Q: What surface of the target does this binder cover?

A: A helical face and the strand beside it, with hydrophobic side chains bordered by charged ones. The target is a RelE/ParE family toxin from a type II toxin-antitoxin system of a Flavobacteriales bacterium, and the binder is a nanobody. All structures and binding effects here are computed, not measured.

Q: Here are the sequences, each numbered sequentially, with no antibody scheme.

Target: MAKAVRWTPQAIDSYIEVLAWLRKQWTAKEEQHFVEDVERTVRYIVKFPRGFRSAGHARLREAPIKPYNLLLYRIDPAAIVIIGLFDMRRHPKALRHLKRGWREK

Starting nanobody: QVQLVETGGGLVQAGGSLRLSCAASGRGFSLFSMAWFRQAPGTEREFVALINGYGTTNYADSVKGRFVISRDNDKNMAYLQMNSLKSEDTAIYYCGAAISLSDDPNTNEGDYAYWGQGTQVTVSS

Predicted complex (target, then binder):
């Protein structure tokens, strides 16, 4: 019934990069709250896959994670596939390129 | 990029013990569920045990009470202590990694993003 959650290797790398940057700027407590926010957002997506706005393609959605991050995911028949986590201040071109170049496979 | 390397496999007599190690390179180890799967010739990979990033464990019924999974986040290591080994435990053992969720057991092979090369465990009579 509930869809599985899968993170692509690229999504994992992007998550790790965000956390590495946050460690430079934030306390360990603030970093932990961010991790909890990501988990909470993913749990919400599992319950309500179409609950966040479309990213301009039929199966691609985007969920904001404060203060400046966007979680991109795809809805597949058996899984929610996390495609990336992007700090919109640091990687705006990569995010736009991914959205524009997205093709269903 | 995460790379996983298994060590500790070998030949052991039935009833014996063996400890497998999985070393993870790269960053973000605390984010992962770490799991062991195994594959005997002519079979599909089967789940053995997992430990998520929060320390919660899960075991296949066939190994409960005999195998213990653990992790050391300071060393980027996961371990599988295998006790009371039986001939049916003979297999190649693989370490896998997936992003951890606190209440979602990752027992399905397809949920794992990274895999090691495997280490052979052979249990003789």
């Amino acid at each position: 019934m509930a869809k599985a959650v899968r993170w692509t290797p690229q999504a994992i790398d992007s998550y790790i990069e965000v956390l590495a940057w946050l460690r430079k700027q934030w306390t360990a407590k603030e970093e932990q709250h961010f991790v909890e926010d990501v988990e909470r957002t993913v749990r919400y997506i599992v319950k309500f896959p179409r609950g966040f706005r479309s990213a301009g393609h039929a199966r691609l959605r985007e969920a904001p994670i404060k203060p400046y991050n966007l979680l991109l995911y795809r809805i597949d028949p058996a899984a929610i596939v996390i495609i990336g986590l992007f700090d919109m201040r640091r990687h705006p071109k990569a995010l736009r390129h991914l959205k524009r170049g997205w093709r269903e496979k | 990029q995460v790379q996983l390397v298994e060590t500790g496999g070998g030949l052991v007599q039935a009833g014996g013990s063996l400890r497998l190690s999985c070393a993870a390179s790269g960053r973000g180890f605390s984010l992962f569920s770490m799991a062991w799967f195994r594959q005997a010739p002519g079979t599909e990979r089967e789940f053995v045990a997992l430990i998520n990033g929060y320390g919660t464990t899960n075991y296949a019924d066939s190994v409960k009470g005999r195998f213990v999974i653990s992790r050391d986040n300071d060393k980027n290591m996961a371990y599988l202590q295998m006790n009371s080994l039986k001939s049916e435990d003979t297999a190649i053992y693989y370490c896998g990694a997936a992003i951890s969720l606190s209440d979602d057991p990752n027992t399905n092979e397809g949920d794992y993003a990274y895999w090691g090369q495997g280490t052979q465990v052979t249990v003789s009579s």

Each mutant is compared with the template, the best design so far. The binder's Ser102, in CDR3, hydrogen-bonds to the target's Glu39 and Arg43. Does Ser102Lys improve or worsen predicted binding?

A: Improves it, and this mutant becomes the template. Lys102 keeps only a backbone hydrogen bond to Glu39, while the binder's Ile99 gains contact with the target's Tyr15. A positive charge near Glu39 may help, although no salt bridge appears.

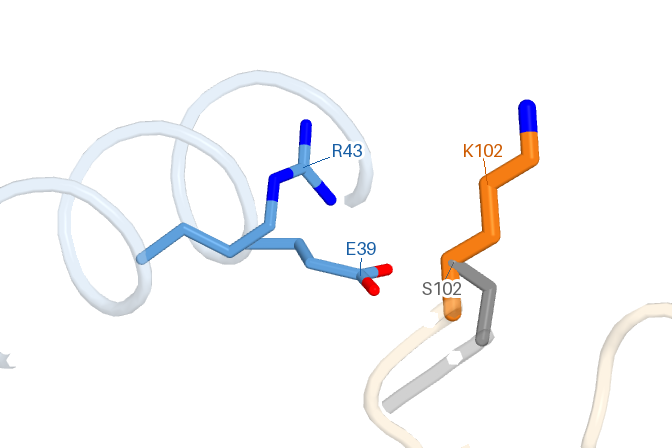
Ser102Lys beside the target's Glu39 and Arg43, with the old side chain gray, the new one orange and target residues blue. Only one of the repeated predictions is pictured each time, with dashes for its possible hydrogen bonds; the text follows the consensus of the predictions, so the two can differ.

Q: Starting from that backbone bond to Glu39, does Lys102Tyr make the binder stickier?

A: No, it is predicted to be less sticky. The ring lies against Glu39 and Arg43, but the backbone bond is gone. Aromatic packing seems a poor trade for that bond and the charge.

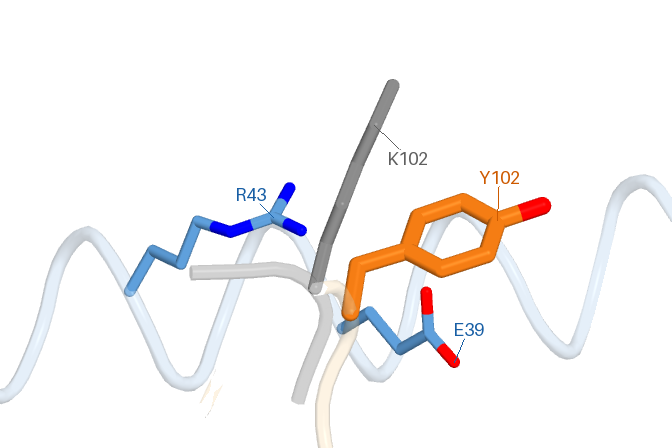
Lys102Tyr with the target's Glu39 and Arg43.

Q: Gain, loss or no change if the same lysine is replaced in Lys102Arg?

A: Essentially no predicted change, so lysine stays. Arginine keeps the backbone bond to Glu39, suggesting that either long, positive side chain suits this spot.

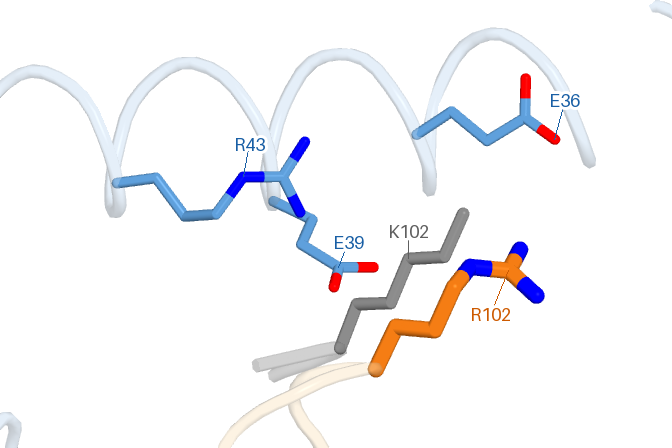
Lys102Arg with the target's Glu36, Glu39 and Arg43.

Q: Ile99, in CDR3, rests against the target's Trp7, Ile12 and Tyr15. Does Ile99Arg raise, lower or preserve binding?

A: It lowers predicted binding sharply, and the binder has no reliable placement on the target. This hydrophobic patch probably cannot accommodate a long side chain whose charge needs water or a partner.

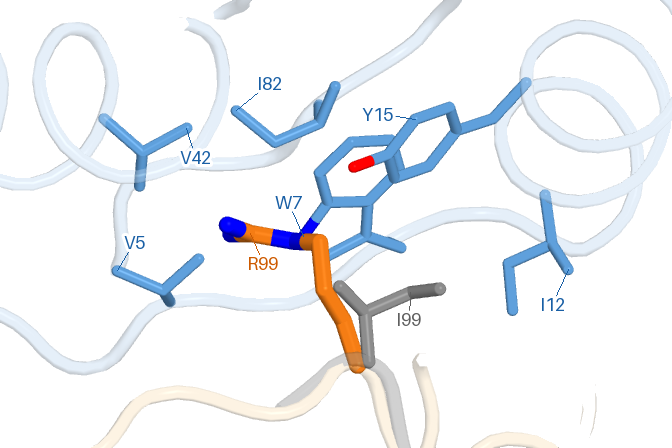
Ile99Arg laid onto the template's pose, with the target's Val5, Trp7, Ile12, Tyr15, Val42 and Ile82.

Q: Tyr54, in CDR2, lies against the target's Glu39 and hydrogen-bonds to it. Might Tyr54Arg be expected to bind more poorly?

A: Yes, poorer binding is expected. Arginine could in principle pair with Glu39, but it only grazes the target's Gln32. The tyrosine's fit against Glu39 apparently matters more than an opposite charge nearby.

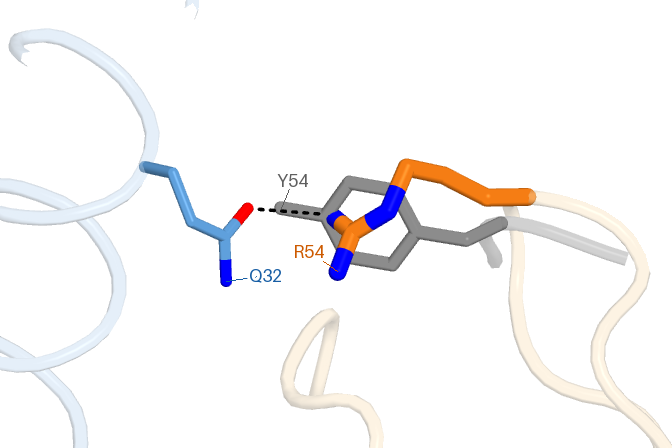
Tyr54Arg, with the old binder laid onto the new pose and the target's Gln32 drawn.

Q: Ala113, in CDR3, just brushes the target's Trp7 and Ile12. Weaker or stronger with Ala113Ile?

A: Much weaker by prediction, with no dependable binding arrangement. The neighbors are hydrophobic, but light contact need not mean spare room. A branched side chain may crowd the interface or distort the loop.

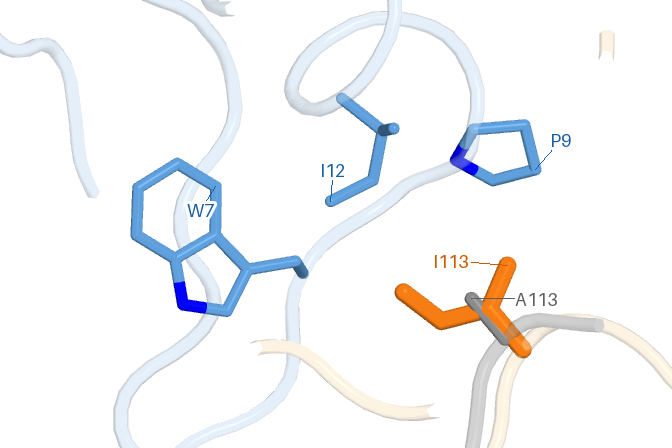
Ala113Ile with the target's Trp7, Pro9 and Ile12.

Q: Back to Tyr54, with its packing and hydrogen bond to Glu39. Does Tyr54Phe improve or worsen things?

A: It worsens predicted binding greatly, leaving the docking uncertain. Only the hydroxyl is removed, which points to its bond with Glu39 as important. The contacts don't explain why phenylalanine fares worse than arginine, which also lacks that bond.

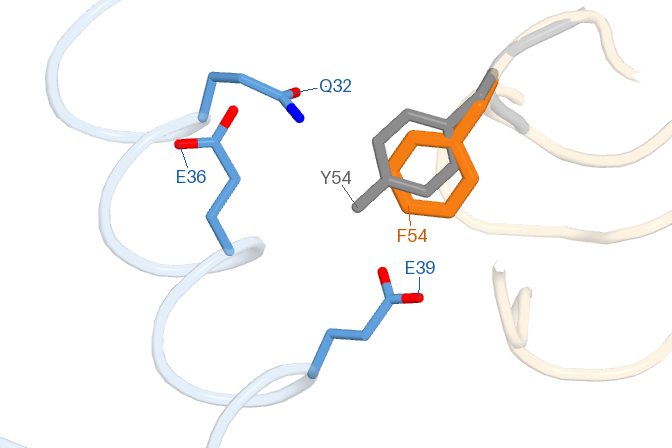
Tyr54Phe laid onto the template's pose, with the target's Gln32, Glu36 and Glu39.

Q: Tyr114, in CDR3, sits against the target's Ile12. Does Tyr114Arg make the binder stickier?

A: No, far less sticky in the prediction, and no convincing complex emerges. The ring probably shields Ile12 in a way that a flexible, charged side chain cannot, even with the target's Asp13 nearby.

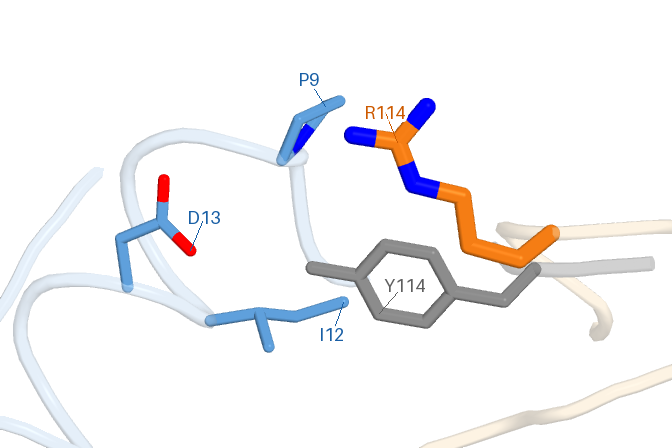
Tyr114Arg with the target's Pro9, Ile12 and Asp13.

Q: Asp111, in CDR3, makes only glancing contact with the target's strand at Ala4, Val5 and Arg6. Gain, loss or no change from Asp111Ser?

A: A predicted gain, carried forward in the template. Ser111 hydrogen-bonds to the backbone of Val5, and the binder's Arg27 forms a salt bridge with the target's Glu17. A small, neutral residue may settle against the strand more easily than a carboxylate, which is costly to strip of water.

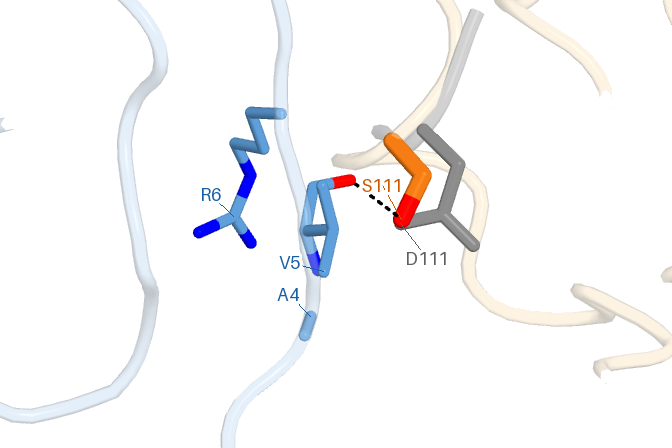
Asp111Ser with the target's Ala4, Val5 and Arg6.

Q: Given that bond to Val5, does Ser111Ala raise, lower or preserve binding?

A: Preserves it, as modelled, and serine stays. Alanine only skims Val5 and Arg6, so the hydrogen bond looks dispensable. The earlier gain more likely came from removing aspartate's charge or bulk.

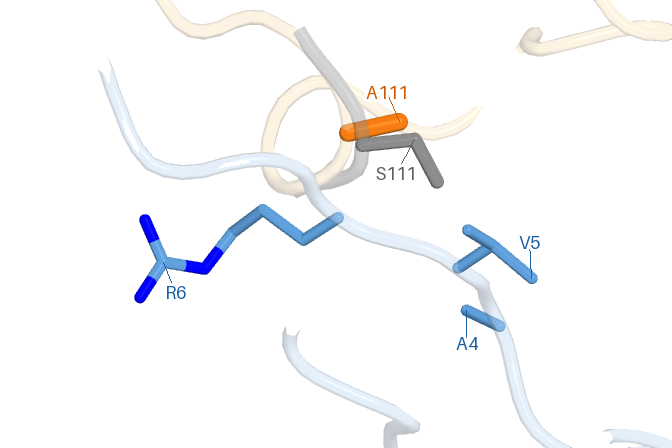
Ser111Ala with the target's Ala4, Val5 and Arg6.

Q: Ile99 still contacts Trp7, Ile12 and Tyr15. Might Ile99Phe be expected to bind more poorly?

A: Yes, much poorer binding is expected, and the binder's position becomes unreliable. Hydrophobicity alone seems insufficient here, as a broad, flat ring may not fit where isoleucine does.

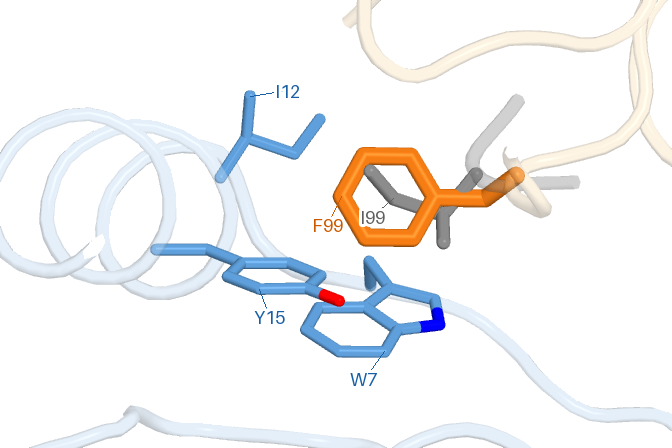
Ile99Phe with the target's Trp7, Ile12 and Tyr15.

Q: Gly28, in CDR1, scarcely reaches the target's Ile16. Weaker or stronger with Gly28Arg?

A: Stronger by prediction, making this the template. Arg28 lies along Ile16 and Leu19, hydrogen-bonds to the backbone of Leu19 and forms a salt bridge with Glu31. The binder's Leu31 also gains contact with the target's Val35, and its Phe32 with Ile16. Together these apparently outweigh repulsion from the target's nearby Arg23.

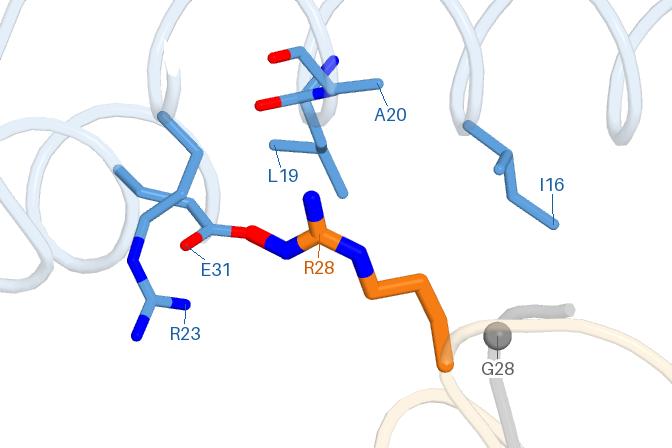
Gly28Arg with the target's Ile16, Leu19, Ala20, Arg23 and Glu31.

Q: With Arg28 touching Ile16, Leu19 and Glu31 but close to Arg23, does Arg28Ser improve or worsen binding?

A: Worsens it, in the prediction. Serine removes the like charge but makes only faint contact with Ile16, Leu19 and Arg23. Arginine's advantage thus seems to come from its reach and charge, beyond simply replacing a flexible glycine.

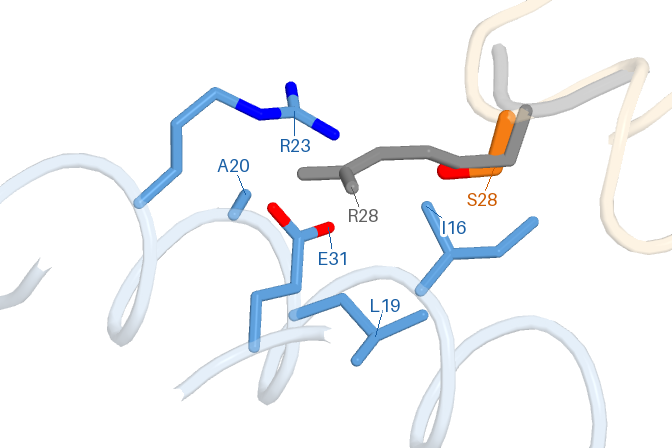
Arg28Ser with the target's Ile16, Leu19, Ala20, Arg23 and Glu31.

Q: Ser111 retains its bond to the backbone of Val5. Does Ser111Gly make the binder stickier?

A: No, it is predicted to be far less sticky. Glycine hardly meets Val5 and Arg6, and the binder's Leu31 and Phe32 lose their contacts with Val35 and Ile16, respectively. Lys102 does recover its backbone bond to Glu39, which had lapsed in the template. Since alanine was tolerated on an earlier template, the lost Val5 bond is an unlikely explanation. Glycine may instead loosen CDR3 and shift the binder.

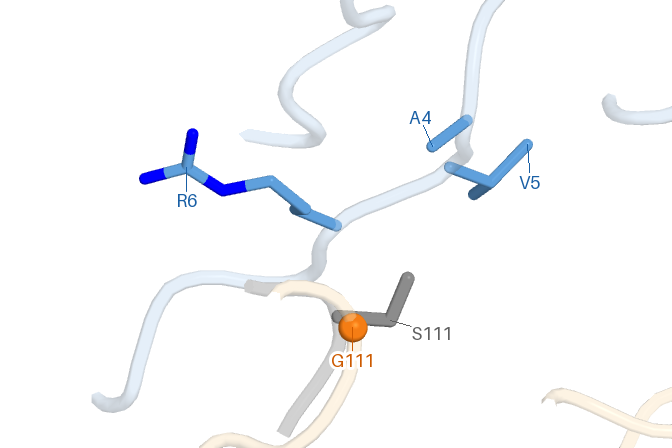
Ser111Gly with the target's Ala4, Val5 and Arg6.

Q: Asn58, in CDR2, has no consistent contact with the target. Gain, loss or no change from Asn58Asp?

A: No real change is predicted, and the template stands. Aspartate also stays clear of the target, so its charge probably has little to act on.

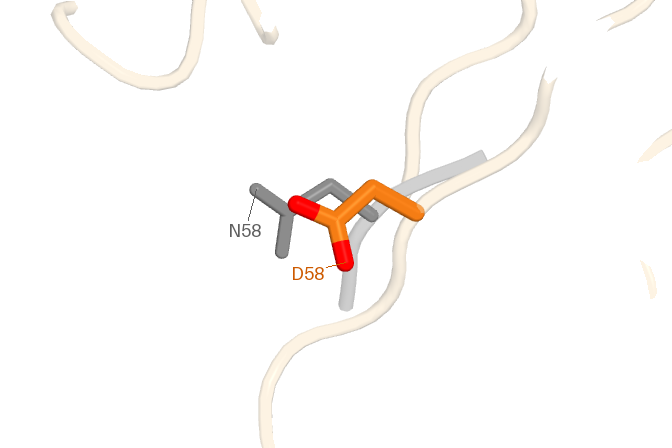
Asn58Asp, with no target residue close enough to be drawn.

Q: Ser33, in CDR1, likewise lacks a lasting contact. Does Ser33Ala raise, lower or preserve binding?

A: It preserves predicted binding and is not adopted. Alanine makes no regular contact either, and the hydroxyl appears unnecessary.

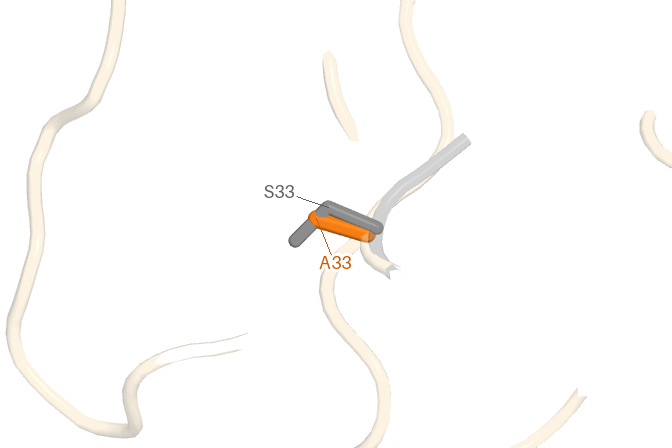
Ser33Ala, with no target residue near enough to be shown.

Q: Now that the template has Arg28, with Ile99 still against Trp7, Ile12 and Tyr15, might Ile99Phe be expected to bind more poorly?

A: Yes, poorer binding is expected, though less drastically than before. The ring keeps those contacts and adds Ile16. In CDR3, Leu101 gains the target's Arg43, Ala113 gains Pro9, and Lys102 regains its backbone bond to Glu39. In CDR1, however, Arg28 loses its packing on Leu19, and Leu31 loses both Tyr15 and Leu19. The larger ring seems to improve one loop's contact at the other's expense.

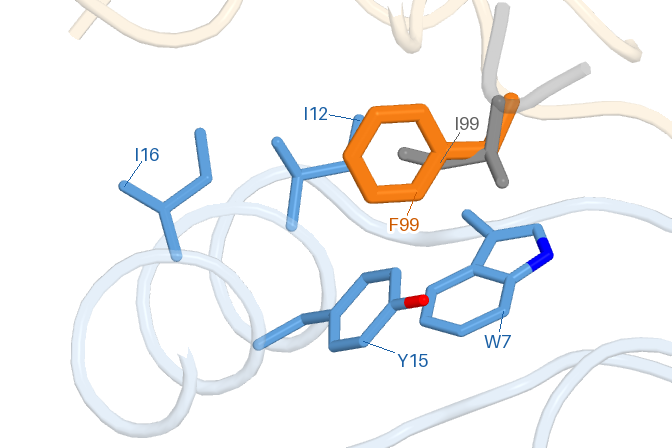
Ile99Phe with the target's Trp7, Ile12, Tyr15 and Ile16.

Q: Which design is best overall?

A: Gly28Arg/Ser102Lys/Asp111Ser. It is predicted to bind far better than the starting nanobody, with moderate confidence in the modelled interface.

Its sequence: QVQLVETGGGLVQAGGSLRLSCAASGRRFSLFSMAWFRQAPGTEREFVALINGYGTTNYADSVKGRFVISRDNDKNMAYLQMNSLKSEDTAIYYCGAAISLKDDPNTNEGSYAYWGQGTQVTVSS

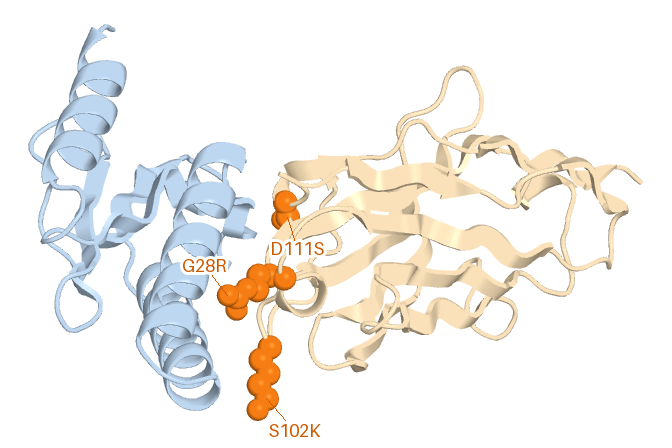
The final complex, with the target pale blue, the binder pale orange and the side chains that differ from the start as orange spheres.

Q: What does this target want from a binder?

A: The predictions favor close-fitting cover for its hydrophobic face: the binder's Ile99 against Trp7, Ile12 and Tyr15, and Tyr114 against Pro9 and Ile12. The binder's Leu31, Phe32 and Leu101 extend that cover, though they were never varied.

Around the edge, they favor Tyr54 with its hydroxyl on the target's Glu39, and Arg28 reaching across Ile16 and Leu19 to Glu31. Binder position 102 does best with lysine or arginine, despite having no steady contact in the final complex, and position 111 with serine or alanine. The binder's Asp103 pairs with Arg43, but its contribution is untested.

The predictions argue against arginine at binder positions 54, 99 and 114, phenylalanine at 54 and 99, tyrosine at 102, extra bulk at 113, glycine or serine at 28, and aspartate or glycine at 111. The mutations tried at 33 and 58, which make no steady contact, matter little.